# Side-Chain Changes in a Nanobody against the Glycerol Uptake Operon Antiterminator Protein

## The target and its site

The target was the glycerol uptake operon antiterminator regulatory protein from Bacillales, a regulator that allows transcription of glycerol-uptake genes to continue; the chain studied may be one domain of it. The binder was a nanobody of 122 residues. All structures and outcomes below are computed, not measured: they are plausible predictions of a structural model that no experiment has verified.

Target sequence: MNDVMTRQHFFKGLAKHKRIASIKDPRHIEIALKHRNELSGVFLLMGHIGVAKGYVNVFREHGLPVFMHLEKIGGLSTDHYGLDYLAKSIRPVGIISTKTSVIKTAKKMGLLTVQRFFLVDSEGLENIAKSLSQAEPDIIELMPARIPDVIRRVKGFTEVPIITGGLLYEHSHAQECLDQGATAISASCPDLWRRKII

Starting nanobody sequence: QVQLQESGGGLVQPGGSLRLSCSASGSISSFQIVGWYRQALGKQRELVANIYKLGITVYIDSVKGRFTISRDNAKNMVYLQMNSLKPEDTAVYFCNAQRLESWSSGDGYDYWGQGTQVTVSS

In silico complex, binder last:
């Protein structure tokens, strides 16, 4: 399958389900698979180079697009060689990174890209705008989700789809993020994987 | 509390086989994951294989195709069949079981056995 078909499939599911399971705990893999028809995809946030292919294969075999967070996978280098191994051997749909250089390299390799931003101070919005002009990620992930008015402000200067996550445990907070213009939420709390209110 | 007890370790020549067993003091049917980890001298404990409640299996790349994990819920047993053993497989092997405390929050507990030594040497 070529990159165009993978991209179309993911974004169609993203618009439909509006939720991604963030996997930080292997016990949650089976729960996410149980809810696969209600999920847009998976963010893999744990593991190491020796087991990552096994995890990605499980999700791929069950029709869930997988993004890997490079900085969260033990022993996986974030340079060109590490990304090449990921793209050719592990074969996730895409990657998550905070680093502009990783986003640029992954895009050249045909991977979908999620750039994660942490909103830690008042300069956060300027840093997002600057970074977007340099890297052009396919998706922005804003962290944490507990400041939903920032979503509206980012929507004001980019058309890049926004996912938000971090500290999400309540359906009402997830809905607030969607109301502010997020395309989807990402959550590690399984309760948020099984409902359509979002 | 659930107690896990491993057996079946030992000394074997390269290319040989061993079957590890893990006996649980209570029902394993409620555990989301049961599996095996190993720790070689001077190294960190690493996953070898997991089997999920509904039968999904995950193996570390270095053992895939050589090792097979299975569970027998009726006997409260977990097995690791280890074929084509290599010196690099030498380690203490630990049985592990993981249970969810809350389905909605995803919190849970891990239980560990005491370990069994596997030595692969010529």
């Amino acid at each position: 399958m070529n990159d165009v078909m993978t991209r179309q499939h993911f974004f169609k599911g993203l618009a439909k389900h509006k939720r991604i399971a963030s996997i930080k705990d292997p016990r949650h893999i089976e729960i996410a698979l149980k809810h696969r028809n209600e999920l847009s995809g998976v963010f893999l946030l744990m593991g190491h180079i020796g087991v990552a292919k096994g995890y990605v294969n499980v999700f791929r075999e069950h029709g869930l697009p997988v993004f890997m967070h490079l900085e969260k996978i033990g022993g996986l280098s974030t340079d060109h060689y590490g990304l090449d191994y990921l793209a050719k051997s592990i074969r996730p749909v895409g990657i998550i990174s905070t680093k502009t250089s990783v986003i640029k390299t992954a895009k050249k390799m045909g991977l979908l890209t999620v750039q994660r931003f942490f909103l830690v101070d008042s300069e956060g919005l300027e840093n997002i705008a600057k970074s977007l002009s340099q890297a052009e990620p396919d998706i922005i992930e804003l962290m944490p989700a507990r400041i939903p008015d920032v979503i509206r402000r980012v929507k004001g200067f980019t058309e890049v789809p926004i996912i938000t996550g971090g500290l999400l445990y309540e359906h009402s907070h997830a809905q607030e993020c969607l109301d502010q213009g997020a395309t989807a939420i990402s959550a590690s709390c399984p309760d948020l994987w099984r409902r359509k209110i979002i | 509390q659930v107690q896990l007890q491993e057996s079946g370790g030992g000394l074997v020549q390269p290319g040989g086989s061993l079957r590890l067993s893990c006996s649980a003091s209570g029902s394993i049917s409620s555990f989301q994951i049961v599996g095996w980890y190993r720790q070689a001298l001077g190294k960190q404990r690493e996953l070898v294989a997991n089997i999920y409640k509904l039968g999904i299996t995950v193996y570390i790349d270095s053992v895939k195709g050589r090792f097979t994990i299975s569970r027998d819920n009726a006997k409260n047993m977990v097995y690791l069949q280890m074929n084509s053993l290599k010196p690099e497989d030498t380690a203490v092997y630990f049985c592990n079981a993981q249970r969810l405390e809350s389905w909605s929050s995803g919190d849970g507990y891990d239980y560990w056995g005491q370990g069994t030594q596997v030595t692969v040497s010529s």

Residues are numbered sequentially along each chain, not by an antibody scheme. The site on the target was built mainly from two helical stretches, Pro26 to Lys34 and Lys53 to His62, with the loop from His48 to Val51 beside them. It mixed charged residues (Arg27, Glu30, Lys34) with nonpolar ones (Ile29, Ile31, Leu33, Val58).

In the starting nanobody, CDR1 placed Ile33 on Pro26 and Arg27. CDR2 lay along both helical stretches, and framework residue Asp61 held Gly50 through a backbone hydrogen bond. CDR3 covered Arg27, His28 and Ile31, with a salt bridge from Asp110 to Arg27. Each design below was compared with the best one so far, called the parent.

## Gln98 to His

The first design changed one CDR3 residue. In the starting nanobody, Gln98 packed against target Arg27.

Gln98 to His, within the binding region of the nanobody, was predicted to disfavor binding to the target strongly, and the starting nanobody remained the parent. The model no longer placed the binder with confidence, so no new contacts could be read. A likely reason is that a flexible, uncharged polar chain beside Arg27 was replaced by a stiffer ring.

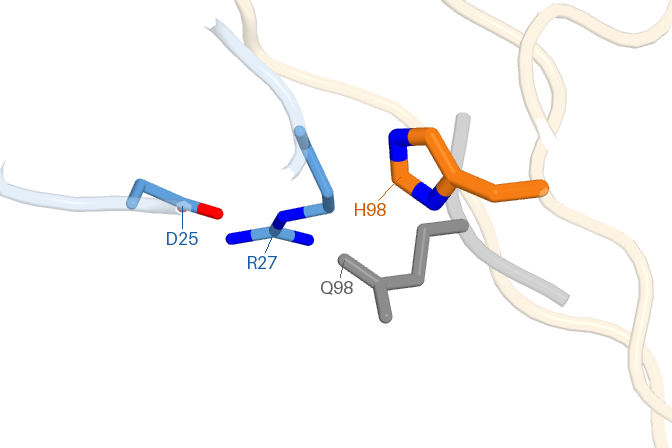
Close-up of Gln98 to His, with the old side chain in gray, the new one in orange and target residues Asp25 and Arg27 in blue. Dashes in these pictures mark polar contacts in a single prediction; the text follows the consensus of the predictions, so the two can differ.

## Leu54 to Arg, Leu100 to Asp and Ser105 to Asp

This design combined a CDR2 change with two in CDR3. Leu54 packed on target Glu30 and bonded to it through its backbone, Leu100 packed on Ile31, and Ser105 only grazed Pro190.

With the three changes together, the predicted hold of the nanobody on the target was about the same, and the parent was kept. Arg54 retained both Leu54 contacts and added a salt bridge with Glu30. Neither new aspartate made a steady contact, however, and Trp103 lost its packing on Ile31 and His35. The added charge pairing was perhaps offset by these losses, though the changes were not tested separately.

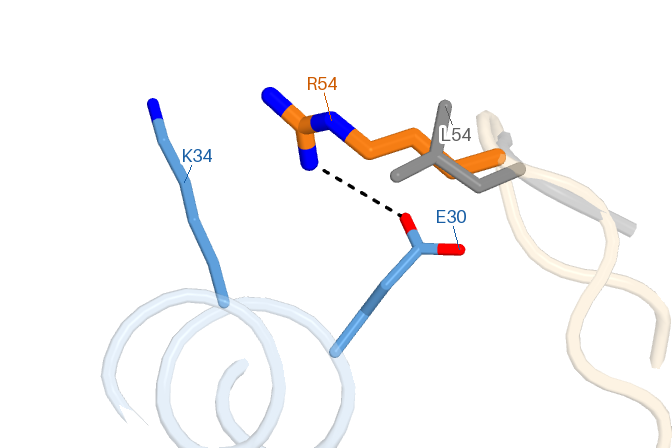
Close-up of Leu54 to Arg, with target residues Glu30 and Lys34.

## Tyr52 to Met

Tyr52, in CDR2, packed on target Pro26, Ile29 and Glu30, and its side chain hydrogen-bonded to the backbone of Pro26.

If Tyr52 to Met is made, the model expects the nanobody to bind the target better, and this design became the new parent. Met52 kept the packing on Ile29 and Glu30 but gave up both contacts with Pro26. Nearby, Lys53 gained a backbone hydrogen bond to Glu30 and Val58 now packed on Gly54. In CDR3, Leu100 moved from Ile31 to His28. The flexible, nonpolar methionine may simply have suited the surface around Ile29 better than the larger ring.

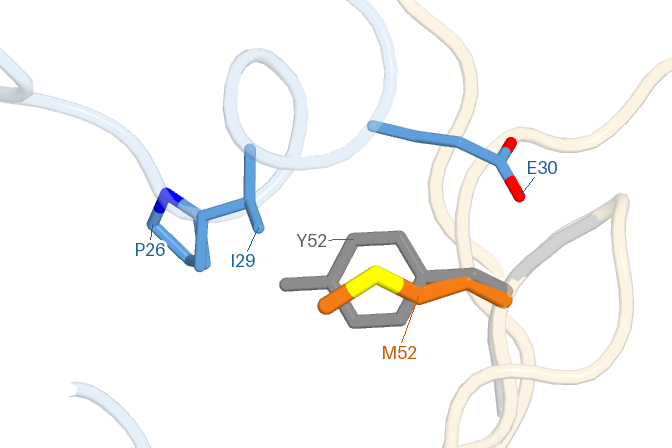
Close-up of Tyr52 to Met, with target residues Pro26, Ile29 and Glu30.

## Met52 to Lys, Tyr59 to Trp and Ser104 to Arg

Three changes were made to the new parent. Met52 packed on target Ile29 and Glu30. Tyr59, also in CDR2, touched Val51 only lightly, as did Ser104 of CDR3 with Tyr169.

Against the target, the triple variant was predicted to perform far worse than the parent, which was therefore retained. No reliable placement emerged for any of the new side chains. Putting a charge where methionine had met Ile29 is one plausible cause, but the two bulky replacements may have contributed as much.

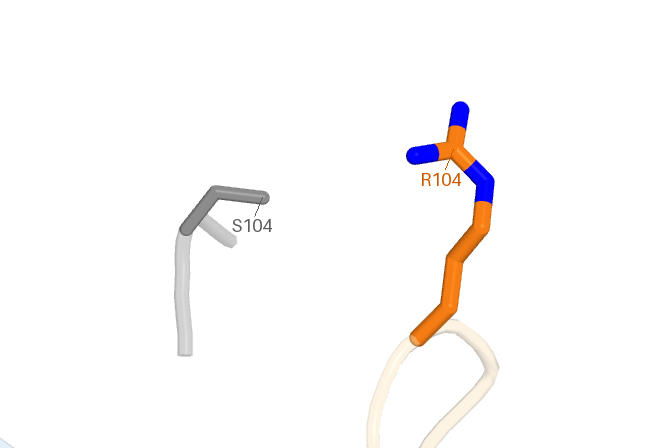
Close-up of Ser104 to Arg, laid onto the parent's pose, with no target residue close enough to be drawn.

## Leu100 to Phe

Leu100, in CDR3, packed on target His28 in the parent.

Under Leu100 to Phe, binding to the target was predicted to be far worse, and the parent stood. Phe100 packed on Arg27 instead of His28, while Trp103 moved onto His28. These contacts alone do not account for so large a loss. The bulk of the aromatic ring may have been hard to accommodate.

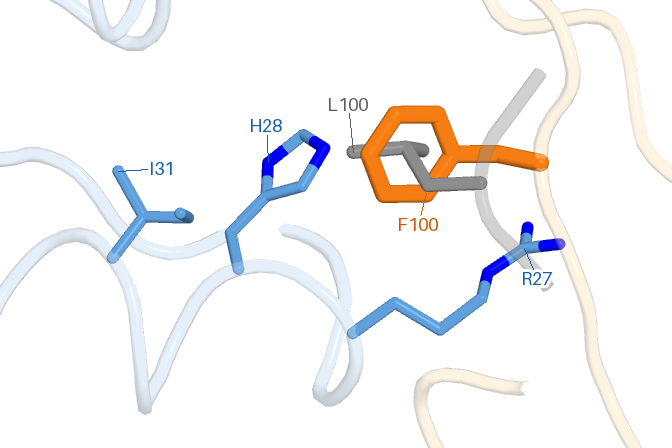
Close-up of Leu100 to Phe, with target residues Arg27, His28 and Ile31.

## Leu54 to His

This design returned to CDR2, where Leu54 still packed on target Glu30 and bonded to it through its backbone.

Relative to the parent, Leu54 to His probably binds about the same, by the model's estimate, and it was not carried forward. His54 kept both contacts and added a side-chain hydrogen bond to Glu30. The extra polar contact evidently brought no predicted net gain, perhaps because the larger ring offset it.

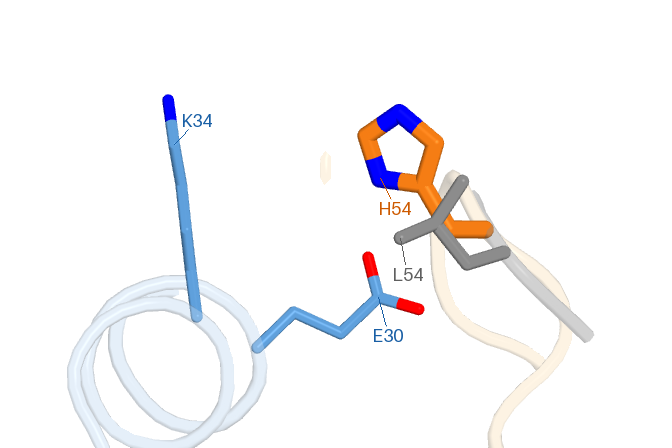
Close-up of Leu54 to His, with target residues Glu30 and Lys34.

## Leu54 to Ala

The same leucine, with the same two contacts to target Glu30, was next cut back to a single methyl group.

Leu54 to Ala, within the binding region of the nanobody, was predicted to have a roughly neutral influence on binding to the target, and the parent was unchanged. Ala54 kept the backbone hydrogen bond to Glu30 but lost the packing. The leucine side chain therefore seems to have contributed little, as might be expected of a nonpolar group beside a charged one.

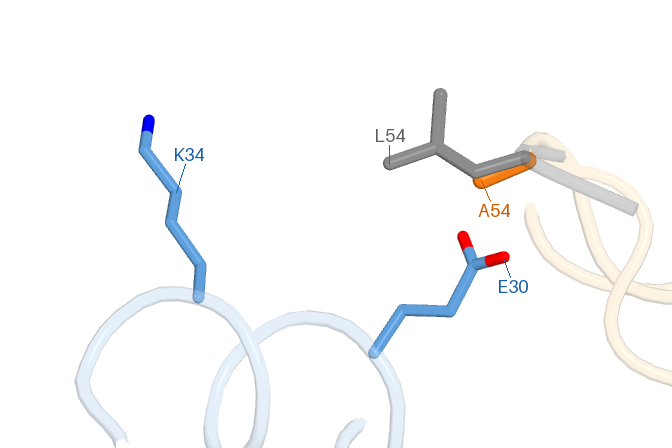
Close-up of Leu54 to Ala, with target residues Glu30 and Lys34.

## Ile33 to Trp, Met52 to Arg and Gly108 to Trp

One change fell in each CDR. Ile33 packed on target Pro26 and Arg27, Met52 packed on Ile29 and Glu30, and Gly108 lay at the edge of Arg27.

With these three changes, the hold of the nanobody on the target was predicted to loosen greatly, so the parent stayed in place. The binding pose became too uncertain to interpret. Two large tryptophans and a new positive charge near Arg27 could plausibly crowd or repel the target, but nothing here separates their effects.

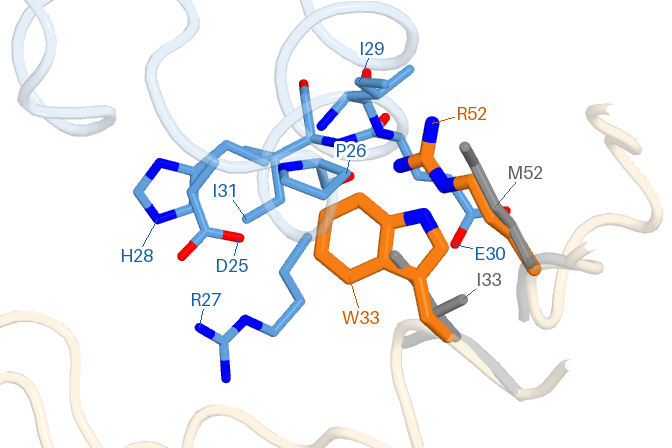
Close-up of Met52 to Arg and Ile33 to Trp, laid onto the parent's pose, with target residues Asp25, Pro26, Arg27, His28, Ile29, Glu30 and Ile31.

## Val58 to Asn

Val58, in CDR2, packed on target Gly54 and Tyr55.

If Val58 to Asn is made, the nanobody is expected to bind the target far worse; the parent was kept. The model gave no dependable position for Asn58. The likely reason is that a polar amide is a poor substitute for a compact nonpolar side chain in this packed spot.

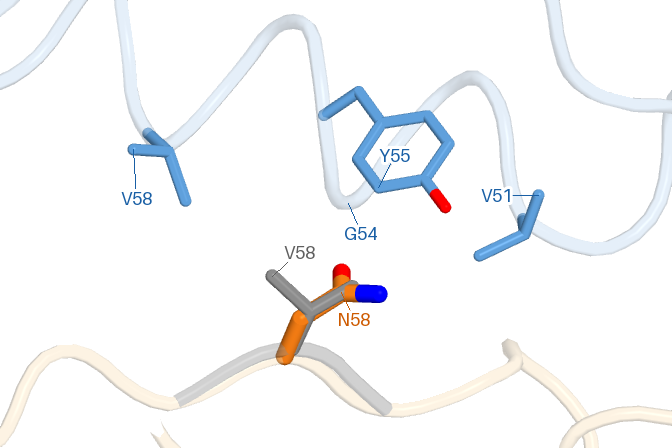
Close-up of Val58 to Asn, laid onto the parent's pose, with target residues Val51, Gly54, Tyr55 and Val58.

## Leu54 to Ser

Leu54 was changed once more, from the same starting contacts: packing on target Glu30 and a backbone hydrogen bond to it.

Against the target, the Leu54 to Ser variant was predicted to perform better than the parent, and it took the parent's place. Ser54 kept the backbone bond and replaced the packing with a side-chain hydrogen bond to Glu30. In CDR3, Leu100 shifted from His28 to Ile31, and the backbones of Gly106 and Tyr109 bonded to His28 and Arg27. Serine may have succeeded by being both small and polar, whereas alanine was only small and histidine was polar but bulky.

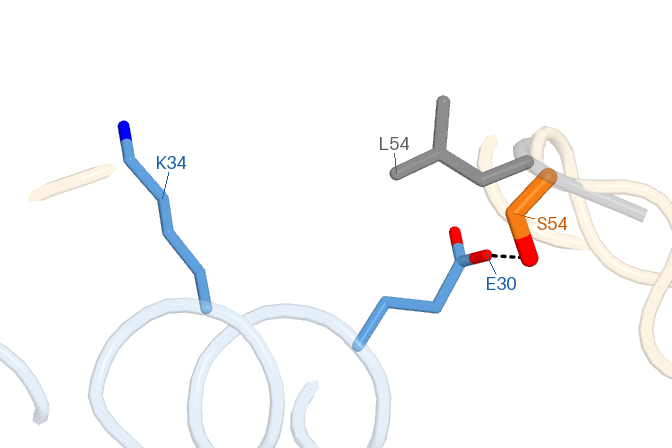
Close-up of Leu54 to Ser, with target residues Glu30 and Lys34.

## Lys53 to Pro, Leu100 to Tyr and Asp110 to Phe

In the new parent, Lys53 of CDR2 barely reached target Glu30. In CDR3, Leu100 packed on Ile31 and Asp110 formed a salt bridge with Arg27.

Under this triple change, binding to the target was predicted to be far worse, and the parent was retained. None of the three new residues could be placed with confidence. Phenylalanine cannot form the salt bridge that Asp110 made, which may have contributed, but the design does not show which change did the damage.

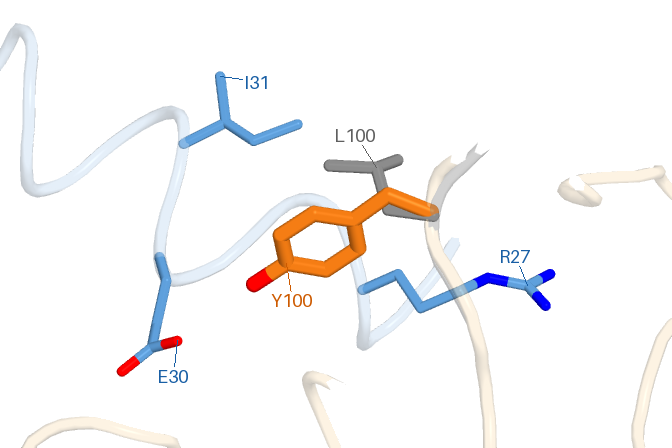
Close-up of Leu100 to Tyr, laid onto the parent's pose, with target residues Arg27, Glu30 and Ile31.

## Gln98 to Ile

Gln98 was tested again, still packed on target Arg27.

Relative to the parent, Gln98 to Ile probably binds far worse, according to the model, and the parent was not replaced. Once more the predicted complex lost its definition. Isoleucine is nonpolar and branched, so it probably could not stand in for glutamine's flexible polar chain beside Arg27.

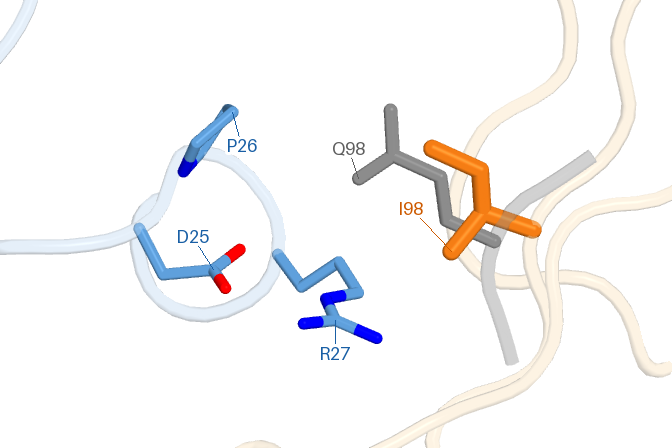
Close-up of Gln98 to Ile, with target residues Asp25, Pro26 and Arg27.

## Gln32 to Asn, Trp103 to Glu and Gly106 to His

Gln32, in CDR1, packed on target Arg27. In CDR3, Trp103 packed on Ile31 and Lys34, and Gly106 bonded to His28 through its backbone.

The three changes, all within the binding region of the nanobody, were together predicted to favor binding to the target, and this design became the parent. Asn32 still packed on Arg27. Glu103 stayed on Ile31 and formed a salt bridge with Lys34, while His106 packed on His28 and Ser188. Leu100 now met Arg27 and His28, and the backbone of Ser105 bonded to His28, but the salt bridge from Asp110 to Arg27 was lost. Pairing a negative charge with Lys34 is the most evident gain, although the credit cannot be divided.

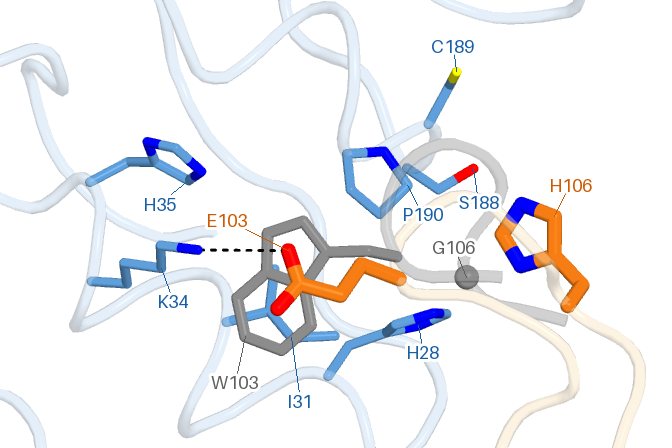
Close-up of Trp103 to Glu and Gly106 to His, with target residues His28, Ile31, Lys34, His35, Ser188, Cys189 and Pro190.

## Lys53 to Tyr, Ser54 to His and Glu103 to Ile

Lys53 and Ser54, neighbors in CDR2, both held target Glu30 by backbone hydrogen bonds, and Ser54 added one from its side chain. Glu103, in CDR3, packed on Ile31 and paired with Lys34.

With these changes, the hold of the nanobody on the target was predicted to loosen, and the parent was kept. Tyr53 and His54 preserved the backbone bonds, but His54 packed on Glu30 without a side-chain hydrogen bond. Ile103 kept Ile31 and gained a backbone bond to His28. The loss of the charge pairing with Lys34 probably mattered, though the CDR2 changes may share the blame.

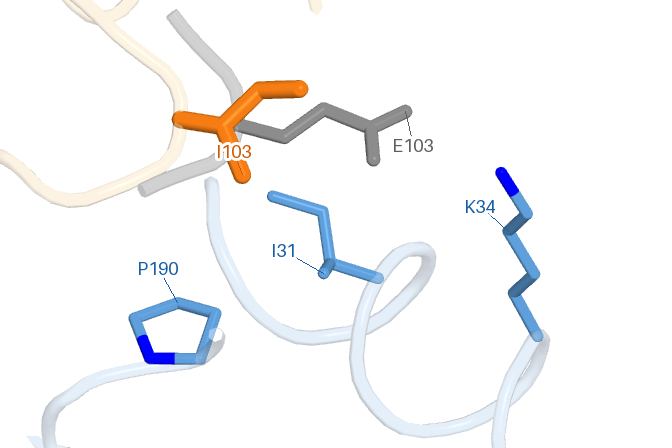
Close-up of Glu103 to Ile, with target residues Ile31, Lys34 and Pro190.

## Leu100 to Gln

In the parent, Leu100 packed on target Arg27 and His28.

If Leu100 to Gln is made, the nanobody is predicted to bind the target worse, and the parent remained the best design. Gln100 formed a side-chain hydrogen bond to His28 and packed on Ile31. Around it, Ser105 lost its backbone bond to His28, His106 its packing on His28, and Glu103 its packing on Ile31; Ser104 gained contacts with Asp191. The new polar bond apparently did not repay the loss of leucine's nonpolar packing.

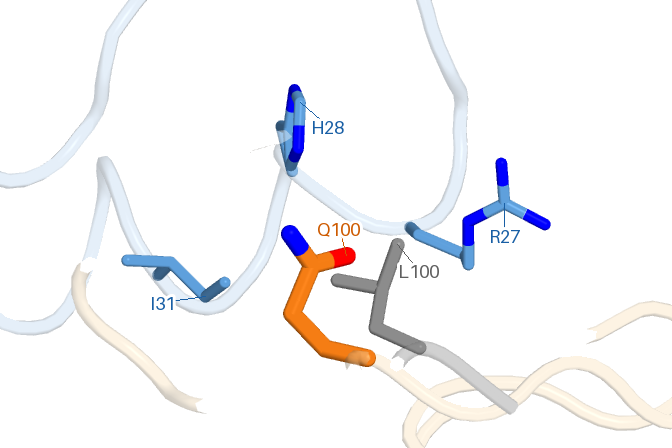
Close-up of Leu100 to Gln, with target residues Arg27, His28 and Ile31.

## The best design

The best design carried Gln32 to Asn, Tyr52 to Met, Leu54 to Ser, Trp103 to Glu and Gly106 to His. It was predicted to bind far better than the starting nanobody, with a confidently modelled interface.

Final nanobody sequence: QVQLQESGGGLVQPGGSLRLSCSASGSISSFNIVGWYRQALGKQRELVANIMKSGITVYIDSVKGRFTISRDNAKNMVYLQMNSLKPEDTAVYFCNAQRLESESSHDGYDYWGQGTQVTVSS

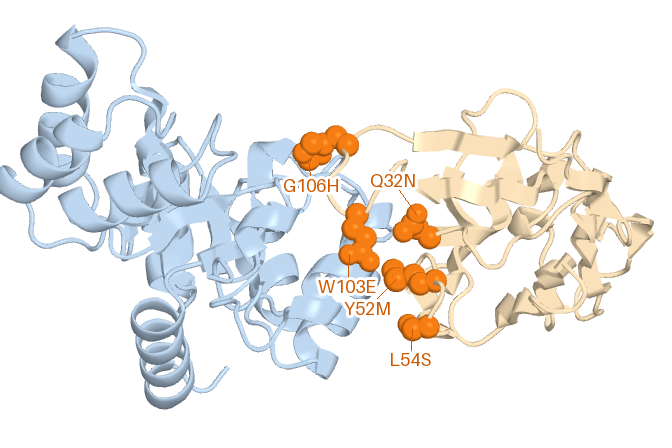
The whole final complex, with the target in pale blue, the nanobody in pale orange and the side chains that differ from the start as orange spheres.

## What this target wants from a binder

The predictions favor a binder that meets the Pro26 to Lys34 helix with side chains matched closely to their neighbors. Facing Ile29 and Glu30, position 52 favored methionine over tyrosine; lysine and arginine appeared there only in failed combinations, so a charge is best avoided, with some doubt. Position 54, opposite Glu30, favored a small polar serine. Leucine, alanine and histidine were predicted to be weaker there, and arginine brought no gain in its combination.

Position 98, beside Arg27, favored glutamine over both histidine and isoleucine. Position 58, against Gly54 and Tyr55, called for compact, nonpolar valine rather than asparagine. At position 100, near Arg27, His28 and Ile31, leucine was favored over phenylalanine and glutamine; tyrosine failed in company, while aspartate was tolerated in a combination that was neutral overall.

A negative charge at position 103 appears to suit Lys34, since glutamate arrived in an improved design and its loss accompanied a weaker one, but other changes came with it both times. The benefits of Asn32 and His106 are likewise unproven individually. Above all, the predictions advise against adding bulk or charge at settled contacts, and against assuming that one more hydrogen bond or salt bridge will by itself improve binding.